A methionine, set in a strand just after a glycine and a serine, marks the site on this target, a bacterial cupin domain-containing protein. The binder was a nanobody, numbered here sequentially along its chain, as is the target. All structures were modeled, and every effect on binding is an estimate that no experiment has checked.

Target sequence: MSFENKYEVTSFNADINEFKVQAIFNDSYSKEIQILMPKGSMMQEHSAPAPIIVQVLKGEIDFIIDNKANNLKEFDCIRVKANIAHSLIAKDNSIIRLSLFKNDTFSRVCSVKIKQ

Starting nanobody: QVQLVESGGGLVQAGGSLRLACIASGRTSSINAMAWFRQAPGKEREFVAAILWRSGSPYYGESVKGRFTISRDNAKNTVYLQMNRLKPEDTAVYFCAALRPFYGNLLKESSYDFWGQGTQVTVSS

The nanobody's CDR3 loop lay along that methionine, Met42, and its neighbors, while CDR2 reached the target's Asp62, Asn67 and Ile89. Each mutant was compared with the baseline, the best design up to that point. All substitutions were in the nanobody.

## Tyrosines at 105 and 107

Asn105Tyr/Leu107Tyr was a poorer predicted binder. In CDR3, Asn105 had hydrogen-bonded to the backbone of the target's Lys39, and Leu107 had rested against Lys39 and Gly40. The mutant could not be placed reliably, leaving its contacts unknown. Losing the asparagine's amide may have mattered.

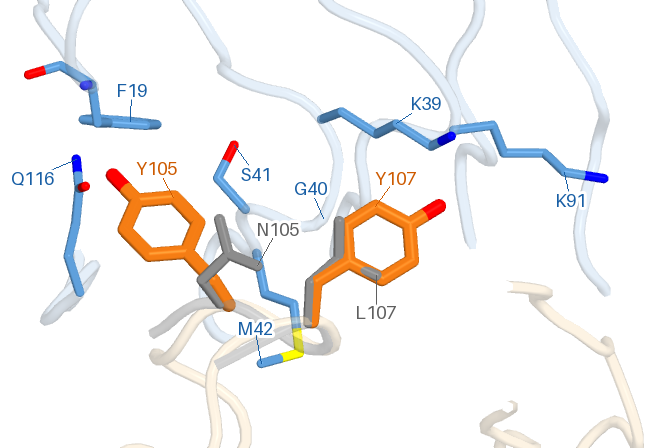
Asn105Tyr/Leu107Tyr overlaid on the earlier pose near Lys39 and Gly40, with old side chains gray, new ones orange and target residues blue. Here and below, any dashes link polar atoms that lie close in one sampled model; the text follows the consensus of the predictions, so the two can differ.

## The CDR3 aromatics

Phe102Leu/Tyr103Trp was predicted to diminish binding. Phe102 had covered the target's Met42, Ile64 and Ser87, while Tyr103 lay against Gln44 and residues 113 to 115. No dependable pose emerged, so it is unclear whether the smaller leucine or the bulkier tryptophan was responsible.

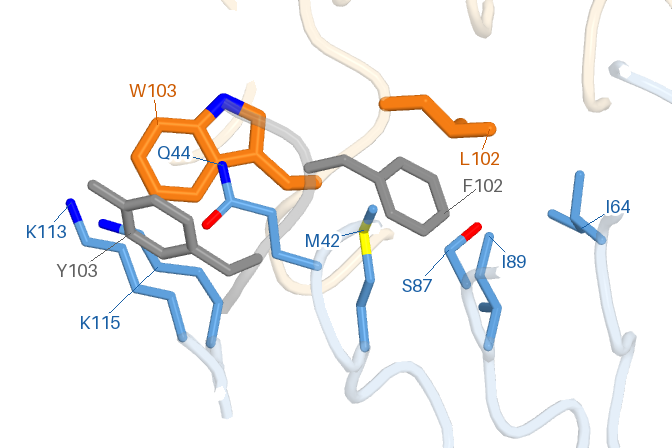
Phe102Leu/Tyr103Trp near the target's Met42, Gln44 and Lys115.

## A hydroxyl and a glycine

Tyr59Phe/Gly104Arg was computed to be unfavorable, with an uncertain pose. Phenylalanine lacks the hydroxyl that probably linked CDR2's Tyr59 to the target's Asp62. Gly104 had formed backbone hydrogen bonds with the target's Met42 and Lys115, an approach so close that arginine may not have fitted.

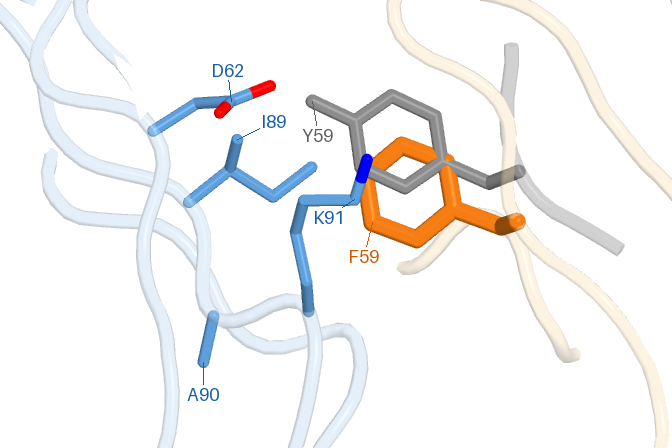
Tyr59Phe beside the target's Asp62, Ile89 and Lys91.

## Valine and tryptophan in CDR3

Predicted binding was weaker for Tyr103Val/Leu106Trp. Leu106 had bonded through its backbone to the target's Gly40 and nestled against Met42 and Ile89. Tryptophan may have crowded that spot, and valine offered less surface at 103, but the modeling settled on no clear arrangement.

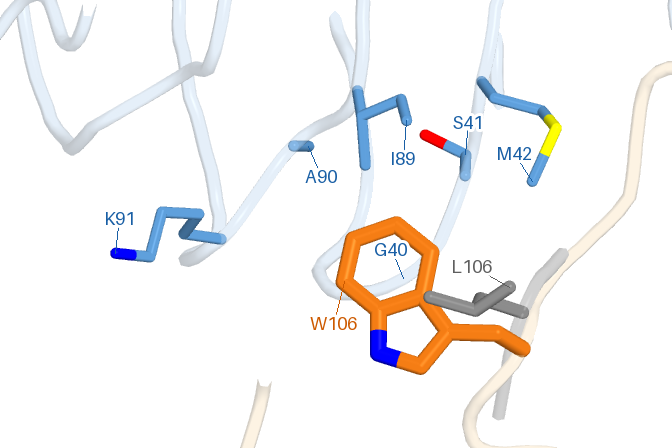
Leu106Trp near the target's Gly40, Met42 and Ile89.

## Moving an arginine

The predicted effect of Arg54Ser/Phe102Arg was negative. CDR2's Arg54 had leaned on the target's Asn67, which serine might not reach. Arginine at 102 would bring charge to the greasy Met42 and Ile64, a plausible cost, though no trustworthy pose confirmed it.

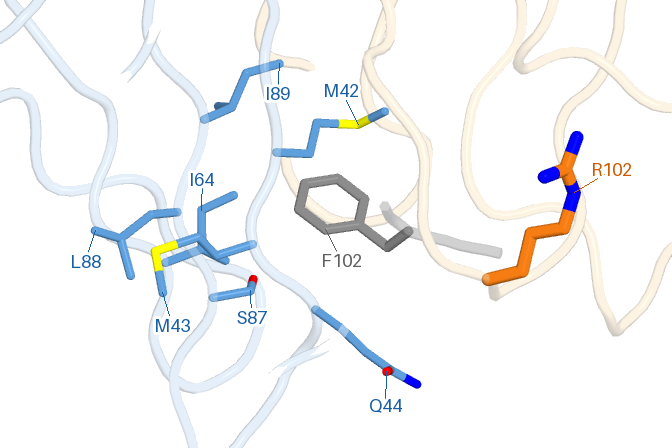
Phe102Arg overlaid on the earlier pose near the target's Met42 and Ile64.

## Charges at 105 and 110

Asn105Glu/Ser110Arg was computed to be unfavorable and could not be positioned with confidence. Glutamate cannot donate a hydrogen bond as asparagine can, so it may have forfeited the link to the target's Lys39 backbone. Ser110 had only grazed the target's Gln116.

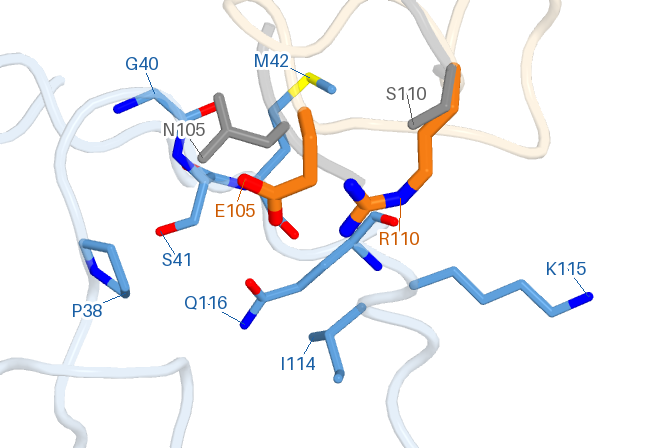
Asn105Glu/Ser110Arg overlaid on the earlier pose near the target's Gly40, Ser41 and Gln116.

## Alanine and methionine

Ser55Ala/Leu106Met was predicted to boost binding greatly and became the baseline. In CDR2, Ala55 settled against the target's Asn67, which serine had only brushed, and Leu52 gained contact with the target's Ile64. Met106 kept the backbone bond to Gly40 and the contacts with Met42 and Ile89. Its flexible, unbranched chain may have suited that hydrophobic surface, but the credit belongs to the pair.

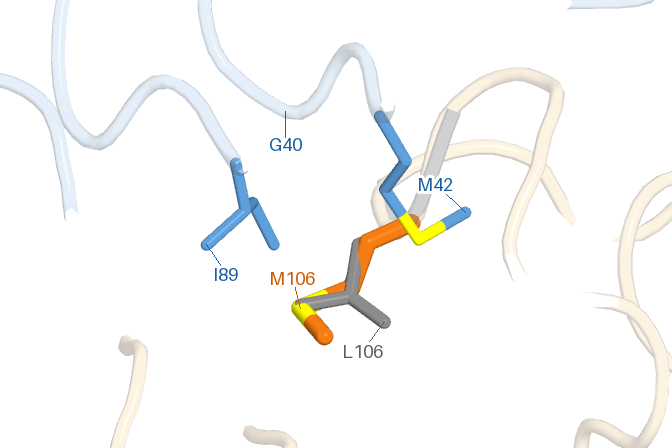
Leu106Met beside the target's Gly40, Met42 and Ile89.

## Leucine and lysine in CDR2

Arg54Leu/Tyr59Lys was a far poorer predicted binder, with no reliable placement. Arg54 had by now formed a hydrogen bond to the target's Asn67, which leucine's side chain cannot make. Lysine might have paired with the target's Asp62, but lacked the flat ring that had rested on Ile89 and Lys91.

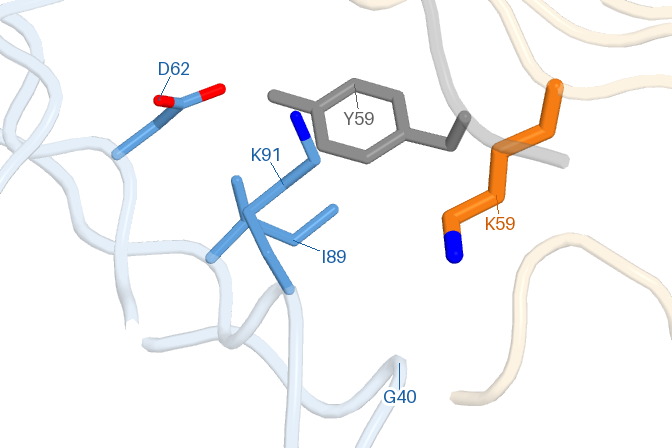
Tyr59Lys near the target's Asp62, Ile89 and Lys91.

## Tryptophan and valine in CDR2

Arg54Trp/Tyr59Val was predicted to diminish binding. Trp54 touched the target's Asn67 without a hydrogen bond. Val59 met Lys39 and Ile89 but lost Asp62, which bonded to the nanobody's Ser57 instead. The nanobody's Phe102 also lost Ile64 and its backbone bond to Gln44, suggesting that the disturbance spread into CDR3.

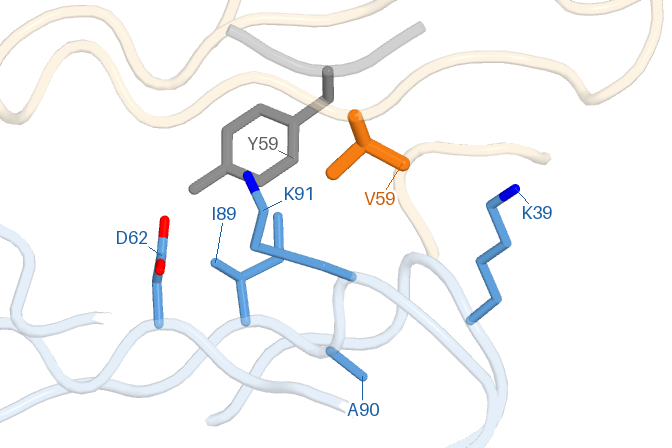
Tyr59Val near the target's Lys39, Asp62 and Ile89.

## Positions 54 and 102 revisited

On the baseline carrying Ala55 and Met106, Arg54Ser/Phe102Arg gave much weaker predicted binding. Its pose was unresolved, but the swap removed both the arginine bonded to the target's Asn67 and the ring covering Met42 and Ile64.

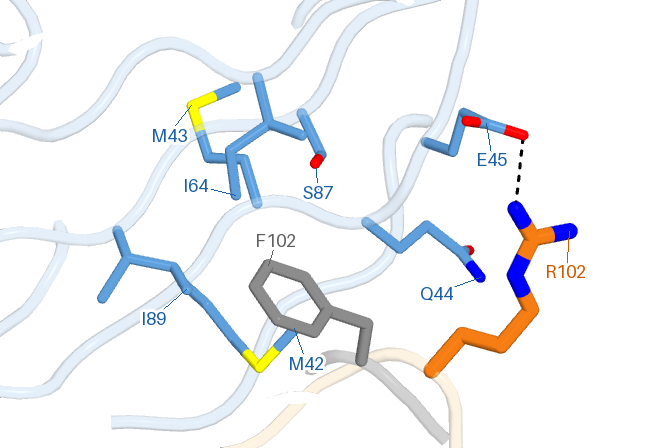
Phe102Arg near the target's Met42, Gln44 and Ile64.

## Serines at 103 and 104

The predicted effect of Tyr103Ser/Gly104Ser was strongly negative, and the mutant's position was uncertain. Serine offered little to replace Tyr103's contact with target residues 113 to 115. At 104, even a small side chain may have disrupted the backbone bonds to the target's Met42, Ile114 and Lys115.

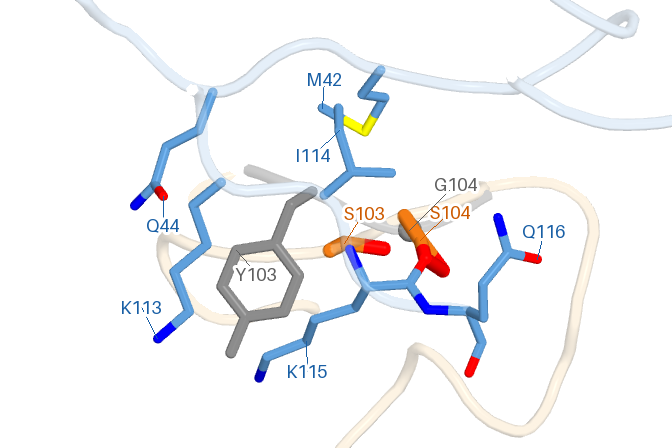
Tyr103Ser/Gly104Ser near the target's Met42, Ile114 and Lys115.

## Lysine and isoleucine in CDR3

Pro101Lys/Tyr103Ile was a better predicted binder and was carried forward. Ile103 kept the tyrosine's contacts with target residues 113 to 115 and added Gln44 and Gln116, so a ring was not essential there. Lys101 only skimmed Gln44, though removing proline may have let the loop adjust. In CDR2, Leu52 gained the target's Ile89, and Pro58's backbone bonded to Lys91.

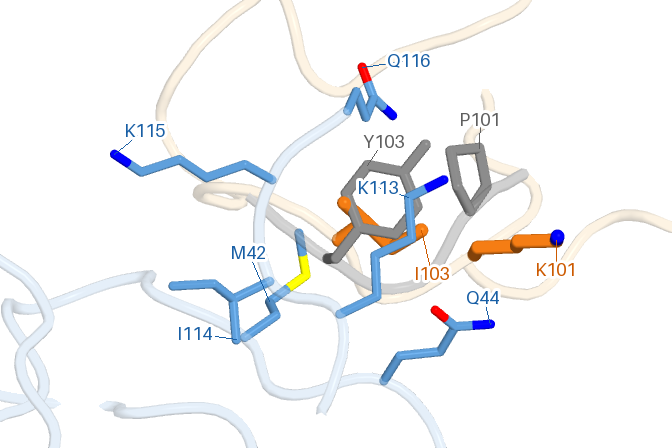
Pro101Lys/Tyr103Ile near the target's Gln44 and residues 113 to 116.

## Exchanging leucine and aromatics

Phe102Leu/Leu107Tyr left predicted binding about the same and was not kept. Leu102 preserved the contacts with the target's Met42 and Ile89 and the backbone bond to Gln44, while Tyr107 stayed against Lys39 and Gly40. Both positions appeared to tolerate these swaps, although the nanobody's Leu99 lost touch with Met42, and Met106 lost its packing against Gly40.

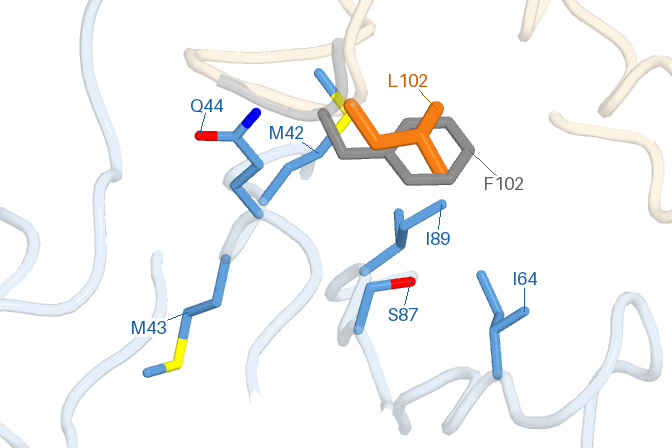
Phe102Leu beside the target's Met42, Gln44 and Ile89.

## Moving a glycine

Leu52Gly/Gly104Asn was computed to be highly unfavorable, without a credible pose. Glycine at 52 removed the side chain bridging the target's Ile64 and Ile89. Asparagine at 104 added bulk where the backbone had bonded to the target's Met42 and Ile114. Either could explain the decline.

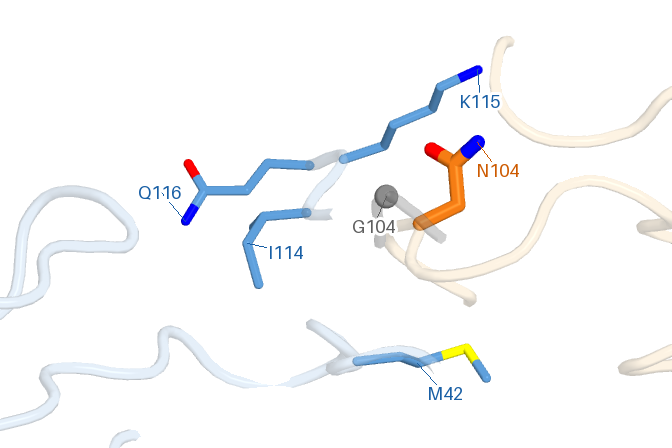
Gly104Asn near the target's Met42 and Ile114.

## Longer side chains in CDR1

Predicted binding was stronger with Asn32Lys/Ala33Met, which became the baseline. Neither original residue had steady contact with the target, nor did Lys32, and Met33 just brushed the target's Ile89. The nanobody's Tyr59 gained packing against Asp62, but the hydrogen bonds from Arg54 to Asn67 and Pro58 to Lys91 disappeared. The contacts do not explain this gain.

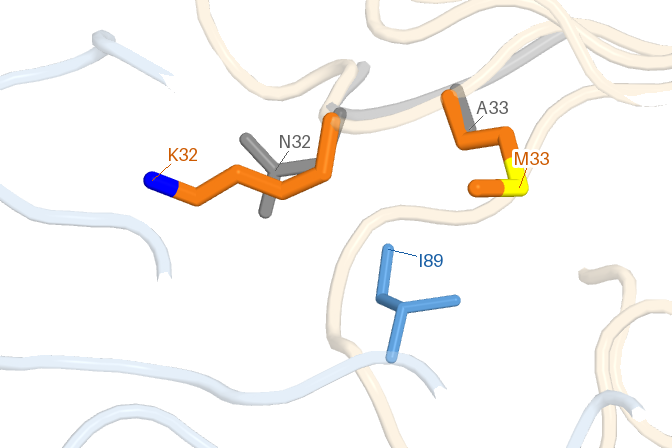
Asn32Lys/Ala33Met with the target's Ile89.

## Methionine and aspartate in CDR3

Phe102Met/Asn105Asp was a poorer predicted binder. Met102 held the target's Met42, Ile89 and Gln44 but lost Ile64 and Ser87, and the nanobody's Leu99 lost Met42. Asp105 touched only Gly40, giving up Ser41 and the bond to Lys39's backbone, probably because a carboxylate has no hydrogen to donate.

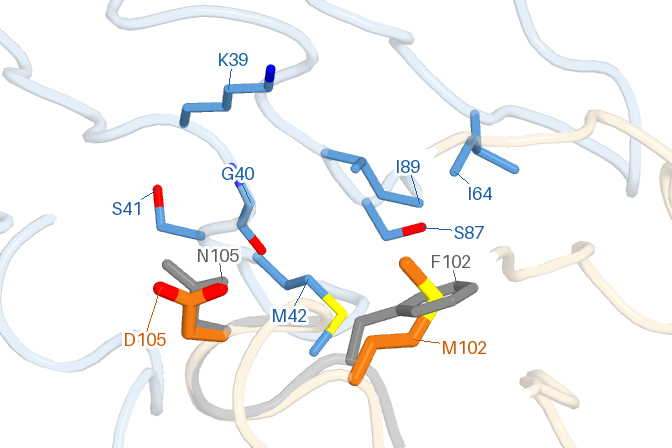
Phe102Met/Asn105Asp near the target's Lys39, Gly40, Met42 and Ile64.

## Lysine and threonine

Tyr59Lys/Met106Thr was predicted to diminish binding sharply, and its pose remained undetermined. The pair removed the tyrosine bonded to the target's Asp62 and put a short, polar side chain where methionine had met Met42 and Ile89. Both changes probably left Ile89 less covered.

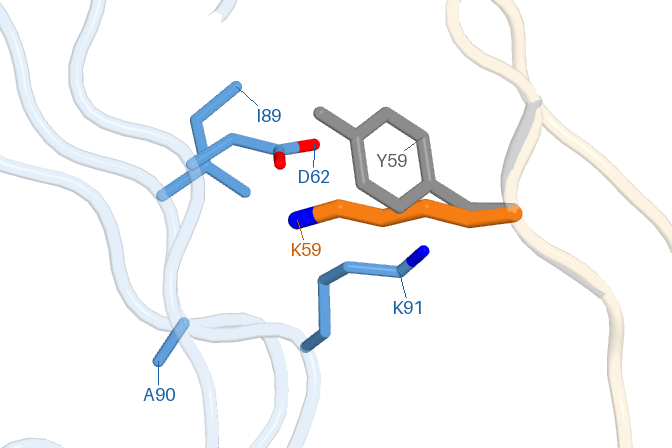
Tyr59Lys overlaid on the earlier pose near the target's Asp62, Ile89 and Lys91.

## What the target wants

The best design carried Asn32Lys/Ala33Met/Ser55Ala/Pro101Lys/Tyr103Ile/Leu106Met. It was a far better predicted binder than the start, with a confidently modeled interface.

Final nanobody: QVQLVESGGGLVQAGGSLRLACIASGRTSSIKMMAWFRQAPGKEREFVAAILWRAGSPYYGESVKGRFTISRDNAKNTVYLQMNRLKPEDTAVYFCAALRKFIGNMLKESSYDFWGQGTQVTVSS

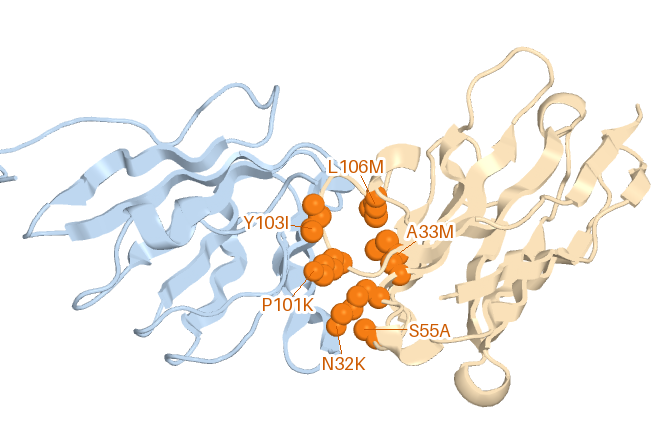
The final complex, with the target pale blue, the nanobody pale orange and the substituted side chains as orange spheres.

The predictions favor a CDR3 whose backbone pairs with the target's Gly40, Met42, Gln44 and Ile114 through nanobody positions 102, 104 and 106. Around those bonds they favor hydrophobic side chains: phenylalanine or possibly leucine at 102, isoleucine at 103, methionine at 106, and leucine or tyrosine at 107. Together with Leu52 and Leu99, these covered the target's Met42, Ile64, Ile89 and their surroundings.

The favored polar anchors are the nanobody's Tyr59 to the target's Asp62, Asn105 to the backbone of Lys39, and the untouched framework Glu62 in a salt bridge with Lys39. At the edge, the predictions favor Arg54 and a small Ala55.

Substitutions came in pairs, so individual lessons remain inferences. Still, the predictions argue against any side chain at 104, replacing Tyr59, an acid at 105, arginine at 102, and either a very bulky or a short polar residue at 106.